# Designing an antibody Fv against the N-terminal domain of MtaB

The target is the MTTase N-terminal domain of *Aquifex aeolicus* MtaB, the threonylcarbamoyladenosine tRNA methylthiotransferase.

Target sequence: MKVAFETLGCRMNQFDTDLLKNKFIQKGYEVVSFEDMADVYVINTCTVTVGGDRSSRQAIYQAKRRNPKAIVVATGCYAQVNPQELAKLKEVDLVVGNTHKSELLKILEEYLE

Starting Fv, numbered sequentially along each chain: VH: QVQLVQSGAEVKKPGASVKVSCKASGYDFLTYPLHWVRQAPGQGLEWMGYITPKNGKTEYNQKFKDRVTMTRDTSTSTVYMELSSLRSEDTAVYYCARETTGDEEEDYWGQGTLVTVSS VL: DVVMTQSPLSLPVTLGQPASISCRSSQSLERRNAVVQLHWFQQRPGQSPRRLIYKVEYRDSGVPDRFSGSGSGTDFTLKISRVEAEDVGVYYCSQDTYSPITFGGGTKVEIK

The two are predicted to dock like this:
Amino acid sequence: MKVAFETLGCRMNQFDTDLLKNKFIQKGYEVVSFEDMADVYVINTCTVTVGGDRSSRQAIYQAKRRNPKAIVVATGCYAQVNPQELAKLKEVDLVVGNTHKSELLKILEEYLE
Amino acid sequence: QVQLVQSGAEVKKPGASVKVSCKASGYDFLTYPLHWVRQAPGQGLEWMGYITPKNGKTEYNQKFKDRVTMTRDTSTSTVYMELSSLRSEDTAVYYCARETTGDEEEDYWGQGTLVTVSS
Amino acid sequence: DVVMTQSPLSLPVTLGQPASISCRSSQSLERRNAVVQLHWFQQRPGQSPRRLIYKVEYRDSGVPDRFSGSGSGTDFTLKISRVEAEDVGVYYCSQDTYSPITFGGGTKVEIK
């Protein structure tokens, strides 16, 4: 399976994304560019500014446009603070806040079953 | 304005095939999957499957998988649903439907195509 | 396949009064951290279906605020706070949490 990551906001989100990438690689996923067709898109979201909200929603929208069958996972501070705002987006399948981010791969694998 | 315009009503005999068309306009045809849903007279809705116009990939309800074929023609922005080995139970109105996306869009359905299977 | 069971099958309602439609799934539609893909459709007489509510509780664009959805697990409800004449038709729930997509049998709302 192919997985793509998009990280929005600060350096802290990028560290989290890098940790997730390693877990996915160890489980046998191929990490591809966010601009590529993937089976799973993991979007590490941000709410620090109004522009961050819009960028997070646009990334989510673009992921489903690249592959309508893909699973879109929203995580990060937007997912933690406003999970219902992300759940409302028609393109979002999974919402994983920061308190559960270490289990994101496990949650995704259970969803695939 | 998004529109899904379907082909006209058809009358078929048992054992024949039918091919229903759904022509899309008013949006980027390649971006959105199109579903087929049927409704027997006086009955509820039954999902048949979908097609992704960008690459022609399909997923069918297992109930129909050996009898249904969905295709598209990107040059005419048209999706087709073909159902073979027709039975009287296949008498229904067949709808094509596009999923909504974004916060502001409604779902879009074709007007429906009545297929009558009778001896 | 997930079986969706609606009640009542027929719902005569007085204009201006509330209506409530129940939808029950044969298995929980809740999966860990997953958005519940439970939707409600309206089909007016002689028309194509139209989605009203998506993901349990969110109204589609242009849907009046007298329509609301709620529920969890296996039990979901569509409510119309004050029924209007234009609300006559058949209402269907559907689930897309599991493949294949399945619909409830419908609830016919009519003015008595």

Every structure and outcome here is a computational prediction, with no experiment to confirm it.

## CDR-L1 and CDR-H2

The first mutant changes VL Arg32 to Asp. The arginine forms a salt bridge with target Glu103 and rests against target Ile107, while lying near the like charge of target Lys106. The result is a large predicted loss against the starting design, which stays the incumbent, or best design so far. The mutant cannot be placed reliably on the target. Probably, trading the salt bridge for repulsion costs more than an acid gains near the lysine.

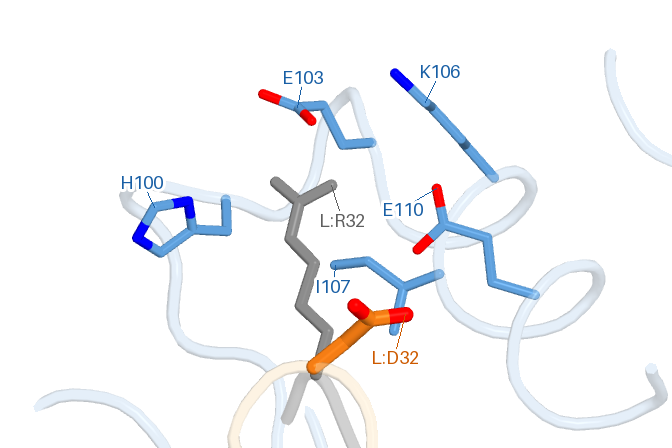
VL Arg32 to Asp, overlaid on the earlier pose, with the old side chain gray, the new one orange, and target Glu103, Lys106, Ile107 and Glu110 blue. Here and below, any dashes link polar atoms that lie close in one sampled model; the text counts only contacts that most of the models share.

Next comes VH Tyr50 to Arg, in CDR-H2, where the tyrosine lies against target Lys69. This mutant is a far poorer predicted binder, with no trustworthy binding mode. An aromatic ring can cushion a lysine's hydrocarbon stem, whereas arginine likely sets one positive charge against another.

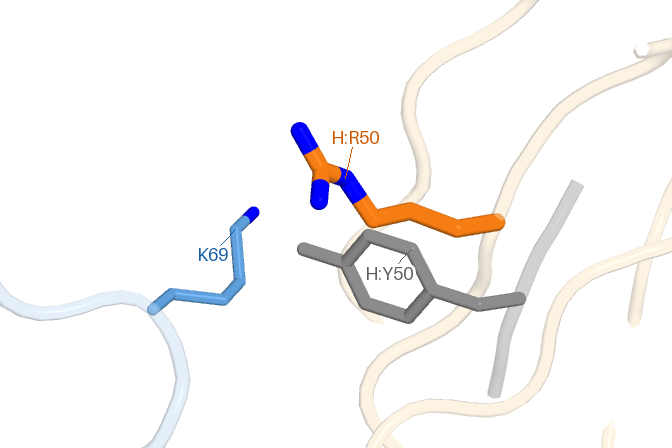
VH Tyr50 to Arg, beside target Lys69.

Back in CDR-L1, VL Val35 to His replaces a residue that nestles among target Ala87, Val92 and Asp93 and shares a backbone hydrogen bond with the last. The mutant is predicted to bind much more weakly, and its position is uncertain. The larger, more polar ring may not fit where the two backbones draw so close.

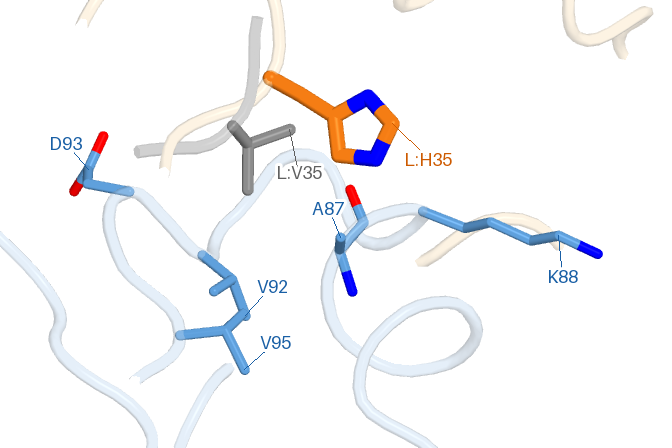
VL Val35 to His, with target Ala87, Lys88, Val92, Asp93 and Val95.

VH Tyr50 to Thr again replaces the ring beside target Lys69. It is a predicted loss, though milder than with arginine. Threonine makes no lasting target contact, and a hydrogen bond from the VH Glu105 backbone to target Lys90 also goes. Together, the two substitutions suggest that losing the ring hurts and adding positive charge hurts more.

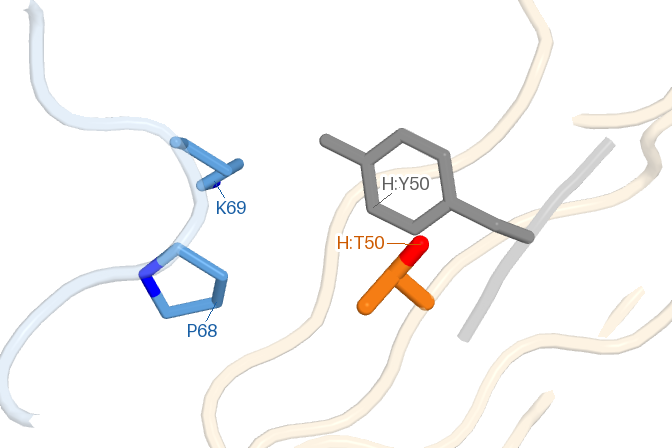
VH Tyr50 to Thr, near target Pro68 and Lys69.

## The target loops carrying Lys90 and Pro68

In CDR-H3, VH Thr100 to Arg alters a residue that leans on target Lys90. The mutant is a poorer predicted binder. Arginine still touches the lysine but brings a like charge close, which is the probable cost. VL Arg51 also comes into contact with that lysine, and the VH Glu105 backbone loses its hydrogen bond to it.

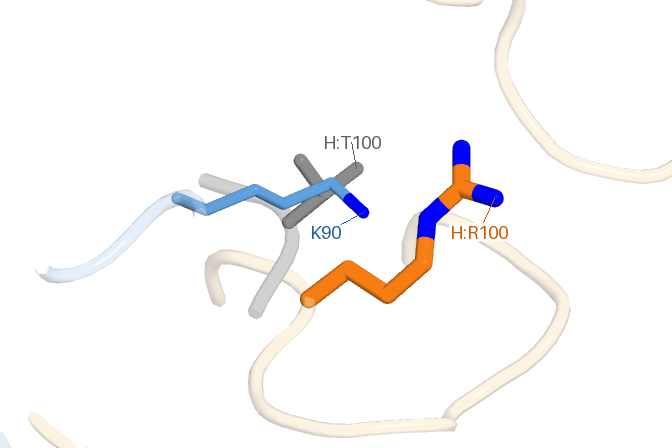
VH Thr100 to Arg, next to target Lys90.

A double mutant combines VH Pro33 to Gly with VL Val35 to Gly. The proline, in CDR-H1, meets target Pro68, and the valine touches target Ala87, Val92 and Asp93. The predicted loss is large, and no dependable complex emerges. Both substitutions remove nonpolar surface and loosen the backbone, so either or both could be responsible.

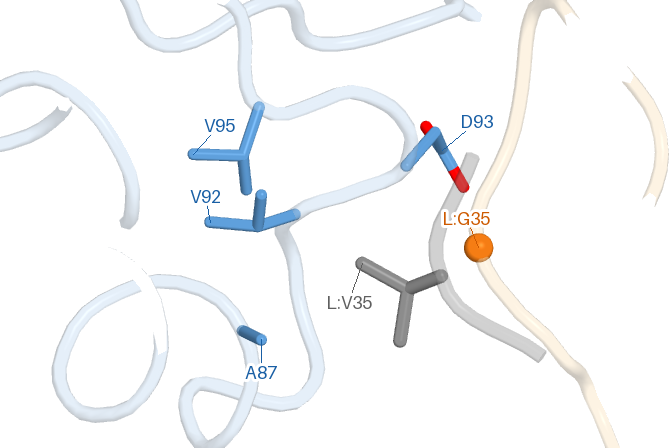
VL Val35 to Gly, overlaid on the earlier pose, with target Ala87, Val92, Asp93 and Val95.

VL Asp60 to Thr changes the CDR-L2 residue that forms a salt bridge with target Lys90. This mutant is predicted to bind more weakly. Threonine has no consistent partner on the target. The acid probably matters because it offsets the lysine's charge, especially with VL Arg51 nearby.

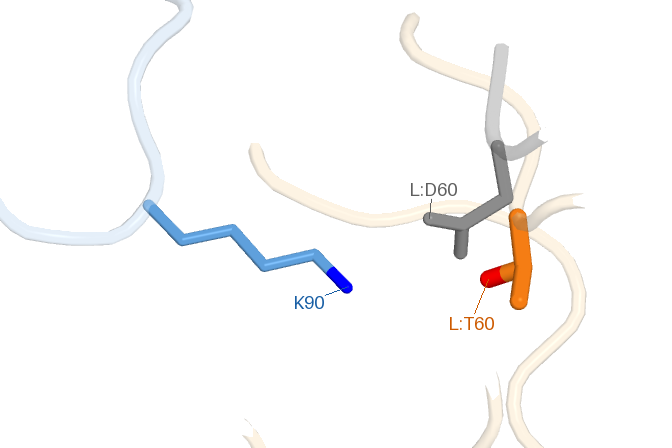
VL Asp60 to Thr, with target Lys90.

Also in CDR-L2 is VL Lys55 to Ser. The lysine hydrogen-bonds to the backbone of target Ala87, Leu89 and Val92 and lies alongside target Lys90. A far poorer predicted binder results. The Fv docks differently, with the serine just grazing target Arg65. Lysine's ammonium group can gather several backbone carbonyls at once, and serine is presumably too short to anchor the loop that way.

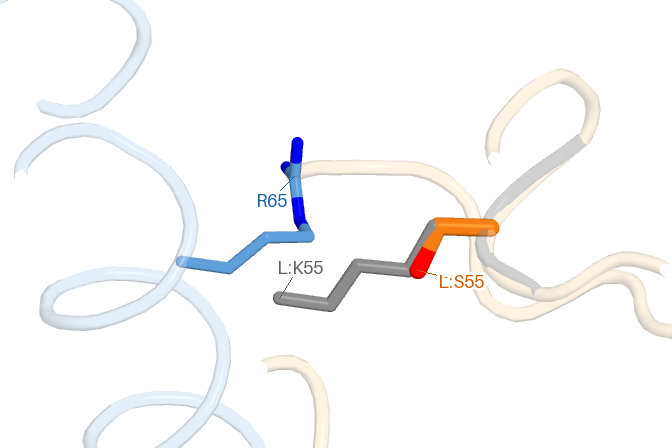
VL Lys55 to Ser near target Arg65, with the earlier binder overlaid on the mutant's pose.

The adjacent framework position takes VL Tyr54 to Arg. The tyrosine hydrogen-bonds to the backbone of target Lys88 and flanks target Lys90. The mutant is predicted to bind far more weakly, and has no well-defined placement. Arginine removes the ring and likely adds unwelcome charge to an already lysine-rich patch.

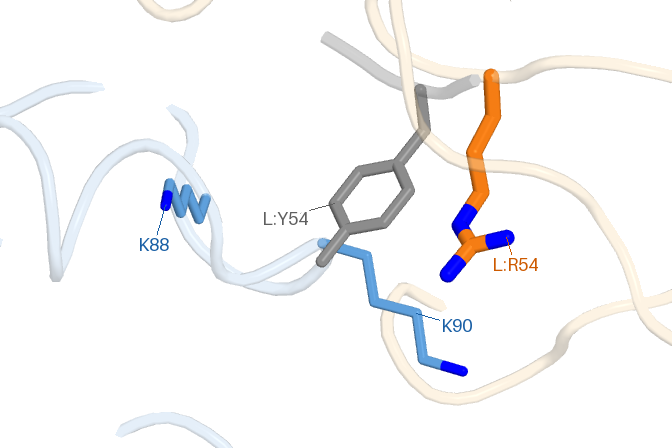
VL Tyr54 to Arg, with target Lys88 and Lys90.

## The target strand at Val95 and flanking contacts

With the starting design still the incumbent, the next substitution is VL Asn33 to Gly. This CDR-L1 residue pairs backbone to backbone with target Val95, also hydrogen-bonds to that backbone through its side chain, and touches target Val96 and Ile107. The mutant is a better predicted binder and becomes the incumbent. Glycine keeps only the backbone pairing, and VL Val35 loses touch with target Val92, so the contacts do not explain the gain. Glycine may more easily adopt the backbone angles that the pairing requires.

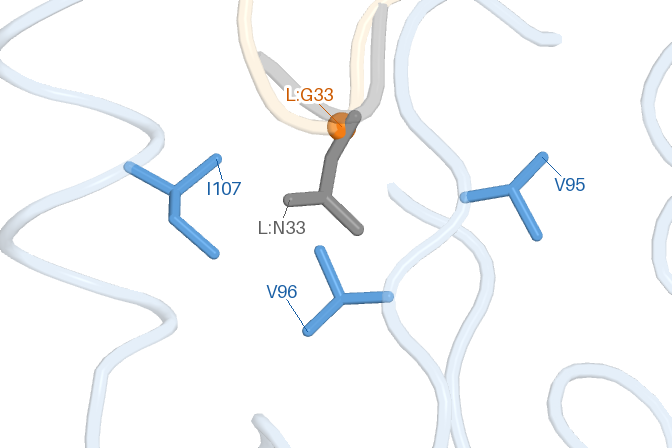
VL Asn33 to Gly, with target Val95, Val96 and Ile107.

On that background, VL Gly33 to Ala comes together with VL Tyr54 to Leu. The glycine pairs with target Val95, while the tyrosine engages target Lys88 and Lys90. This is a large predicted loss, leaving no credible docking arrangement. A methyl group might strain the loop, and leucine cannot make tyrosine's hydrogen bond. The earlier arginine mutant casts suspicion on VL position 54, but neither substitution is tested alone.

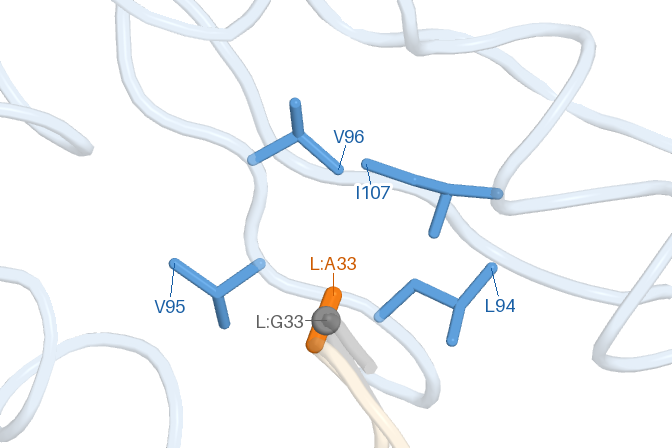
VL Gly33 to Ala, with target Leu94, Val95, Val96 and Ile107.

Another pair is VH Thr52 to Val and VL Tyr58 to Phe. In the incumbent, the CDR-H2 threonine only brushes target Pro68 and Lys69, and the CDR-L2 tyrosine rests on target Lys88. The mutant is predicted to bind more tightly, so both substitutions carry forward. Valine now sits against target Pro68, while phenylalanine preserves the lysine contact. Each sheds a hydroxyl, which may make burial cheaper, although their contributions cannot be separated.

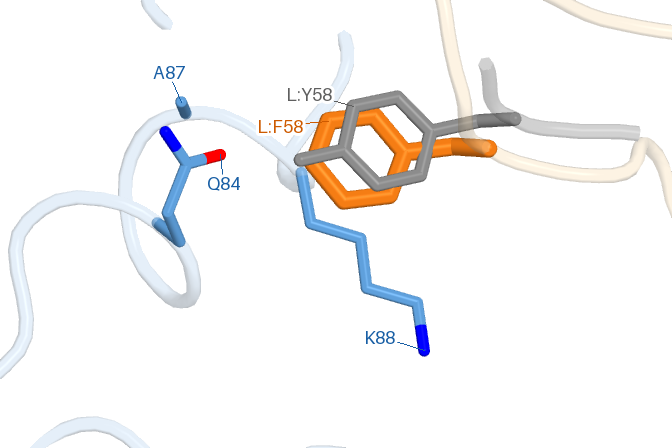
VL Tyr58 to Phe, with target Gln84, Ala87 and Lys88.

## CDR-H1, CDR-H3 and the target helix around Lys64

VH Thr31 to Asp changes the CDR-H1 residue lying against target Arg65. Predicted binding is essentially unchanged, and the incumbent stays. Aspartate touches the arginine without forming a salt bridge. Hydrogen bonds appear from VH Lys54 to the target Arg65 backbone and from VH Asp103 to the target Lys90 backbone, with no evident net benefit.

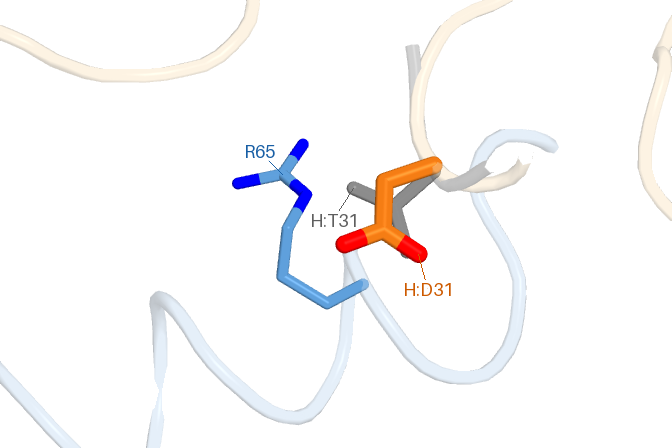
VH Thr31 to Asp, beside target Arg65.

In CDR-H3, VH Thr101 to Arg replaces a residue that only skims target Lys90 and Glu91. This is a predicted gain, and the mutant takes over as incumbent. Arginine stretches along target Tyr61, Lys64 and Glu91 and hydrogen-bonds to the backbone of that lysine. A like-charge approach between VH Asp103 and target Glu91 also disappears. The long side chain seems to reach a helix that threonine cannot, with a nearby acid to accommodate its charge.

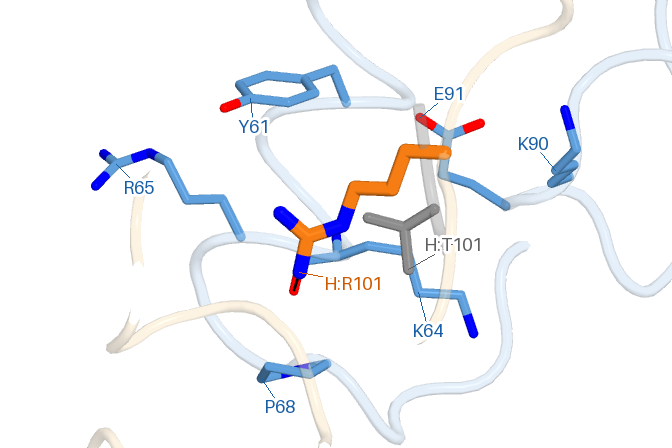
VH Thr101 to Arg, with target Tyr61, Lys64, Arg65, Pro68, Lys90 and Glu91.

VH Thr31 to Ser returns to the threonine touching target Arg65. The mutant is about level with the incumbent in predicted binding and is not kept. Serine makes only glancing contact with target Lys64, Arg65 and Pro68, while VH Lys54 again gains a hydrogen bond to the target Arg65 backbone. As with aspartate, the exact side chain appears to matter little.

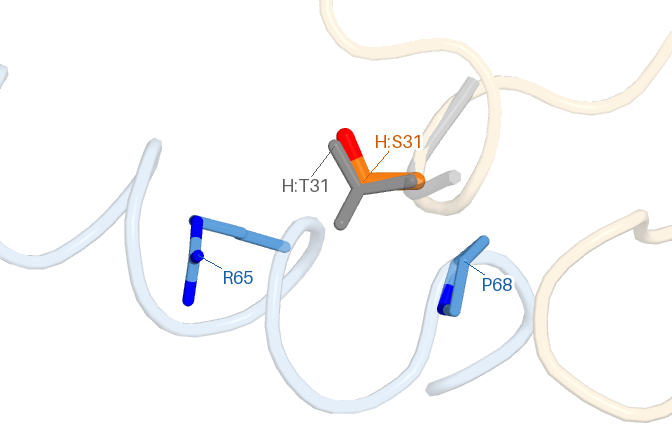
VH Thr31 to Ser, near target Arg65 and Pro68.

VH Pro33 to Gln is then combined with VH Gly102 to Thr. The proline contacts target Pro68 and Lys69, and the glycine's backbone hydrogen-bonds to target Lys90 and Glu91. The mutant is a much poorer predicted binder. Glutamine touches target Pro68 and bonds to its backbone, and VH Val52 reaches target Lys69. Threonine retains hydrogen bonds to target Lys90 and Glu91 but loses the backbone-to-backbone pairing with the lysine. It also meets target Tyr61, which VH Arg101 no longer touches. Crowding in CDR-H3 is a plausible cause, though losing the rigid proline could matter too.

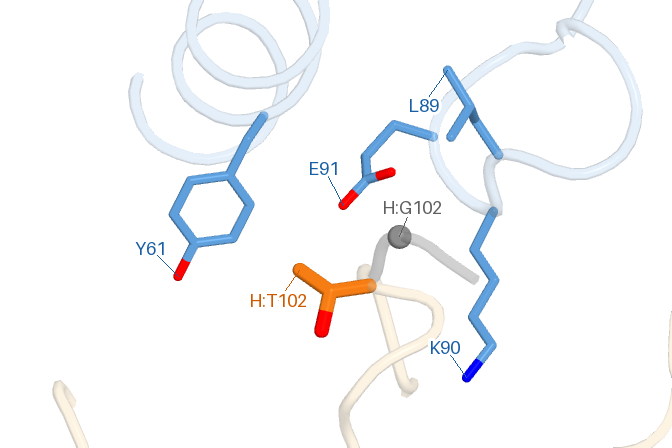
VH Gly102 to Thr, with target Tyr61, Leu89, Lys90 and Glu91.

## The whole interface

The best design overall carries VH Thr52 to Val, VH Thr101 to Arg, VL Asn33 to Gly and VL Tyr58 to Phe. It is a far better predicted binder than the starting Fv, and its interface is modelled with confidence.

Final Fv: VH: QVQLVQSGAEVKKPGASVKVSCKASGYDFLTYPLHWVRQAPGQGLEWMGYIVPKNGKTEYNQKFKDRVTMTRDTSTSTVYMELSSLRSEDTAVYYCARETRGDEEEDYWGQGTLVTVSS VL: DVVMTQSPLSLPVTLGQPASISCRSSQSLERRGAVVQLHWFQQRPGQSPRRLIYKVEFRDSGVPDRFSGSGSGTDFTLKISRVEAEDVGVYYCSQDTYSPITFGGGTKVEIK

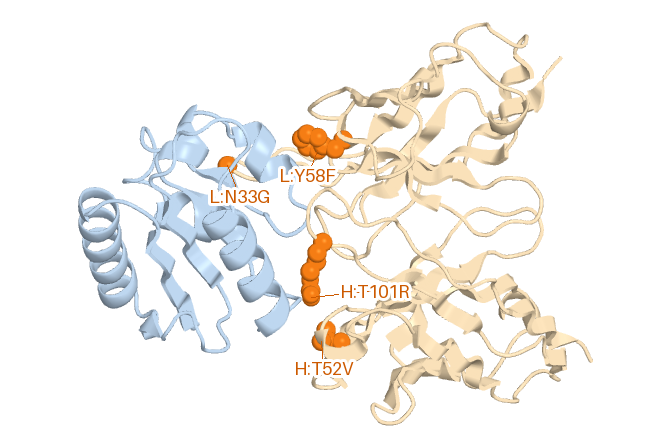
The final complex, with the target pale blue, the binder pale orange, and side chains that differ from the start shown as orange spheres.

The predictions favor a binder that closely surrounds the target's Lys90 loop. That means a long hydrogen-bond donor at VL Lys55, a hydroxyl-bearing ring at VL Tyr54 and an acid at VL Asp60. Neutral VH Thr100 suits the same site, as does VH Gly102, although the glycine is only ever replaced in a double mutant.

In CDR-L1, they favor positive VL Arg32 facing target Glu103 and Glu110, VL Gly33 for backbone pairing with target Val95, and compact VL Val35 beside target Asp93. On the VH side, they favor aromatic Tyr50 against target Lys69 and the reach of Arg101 toward target Tyr61 and Lys64. Nonpolar VH Val52 and VL Phe58 are favored as a pair, while VH position 31 accepts threonine, serine or aspartate about equally.

The predictions argue against an acid at VL 32, histidine at VL 35 and a short side chain at VL 55. They also disfavor arginine at VH 50, VH 100 and VL 54, where it would face a target lysine. Added positive charge fares well here only at VH 101, where it finds a backbone carbonyl and a neighboring acid.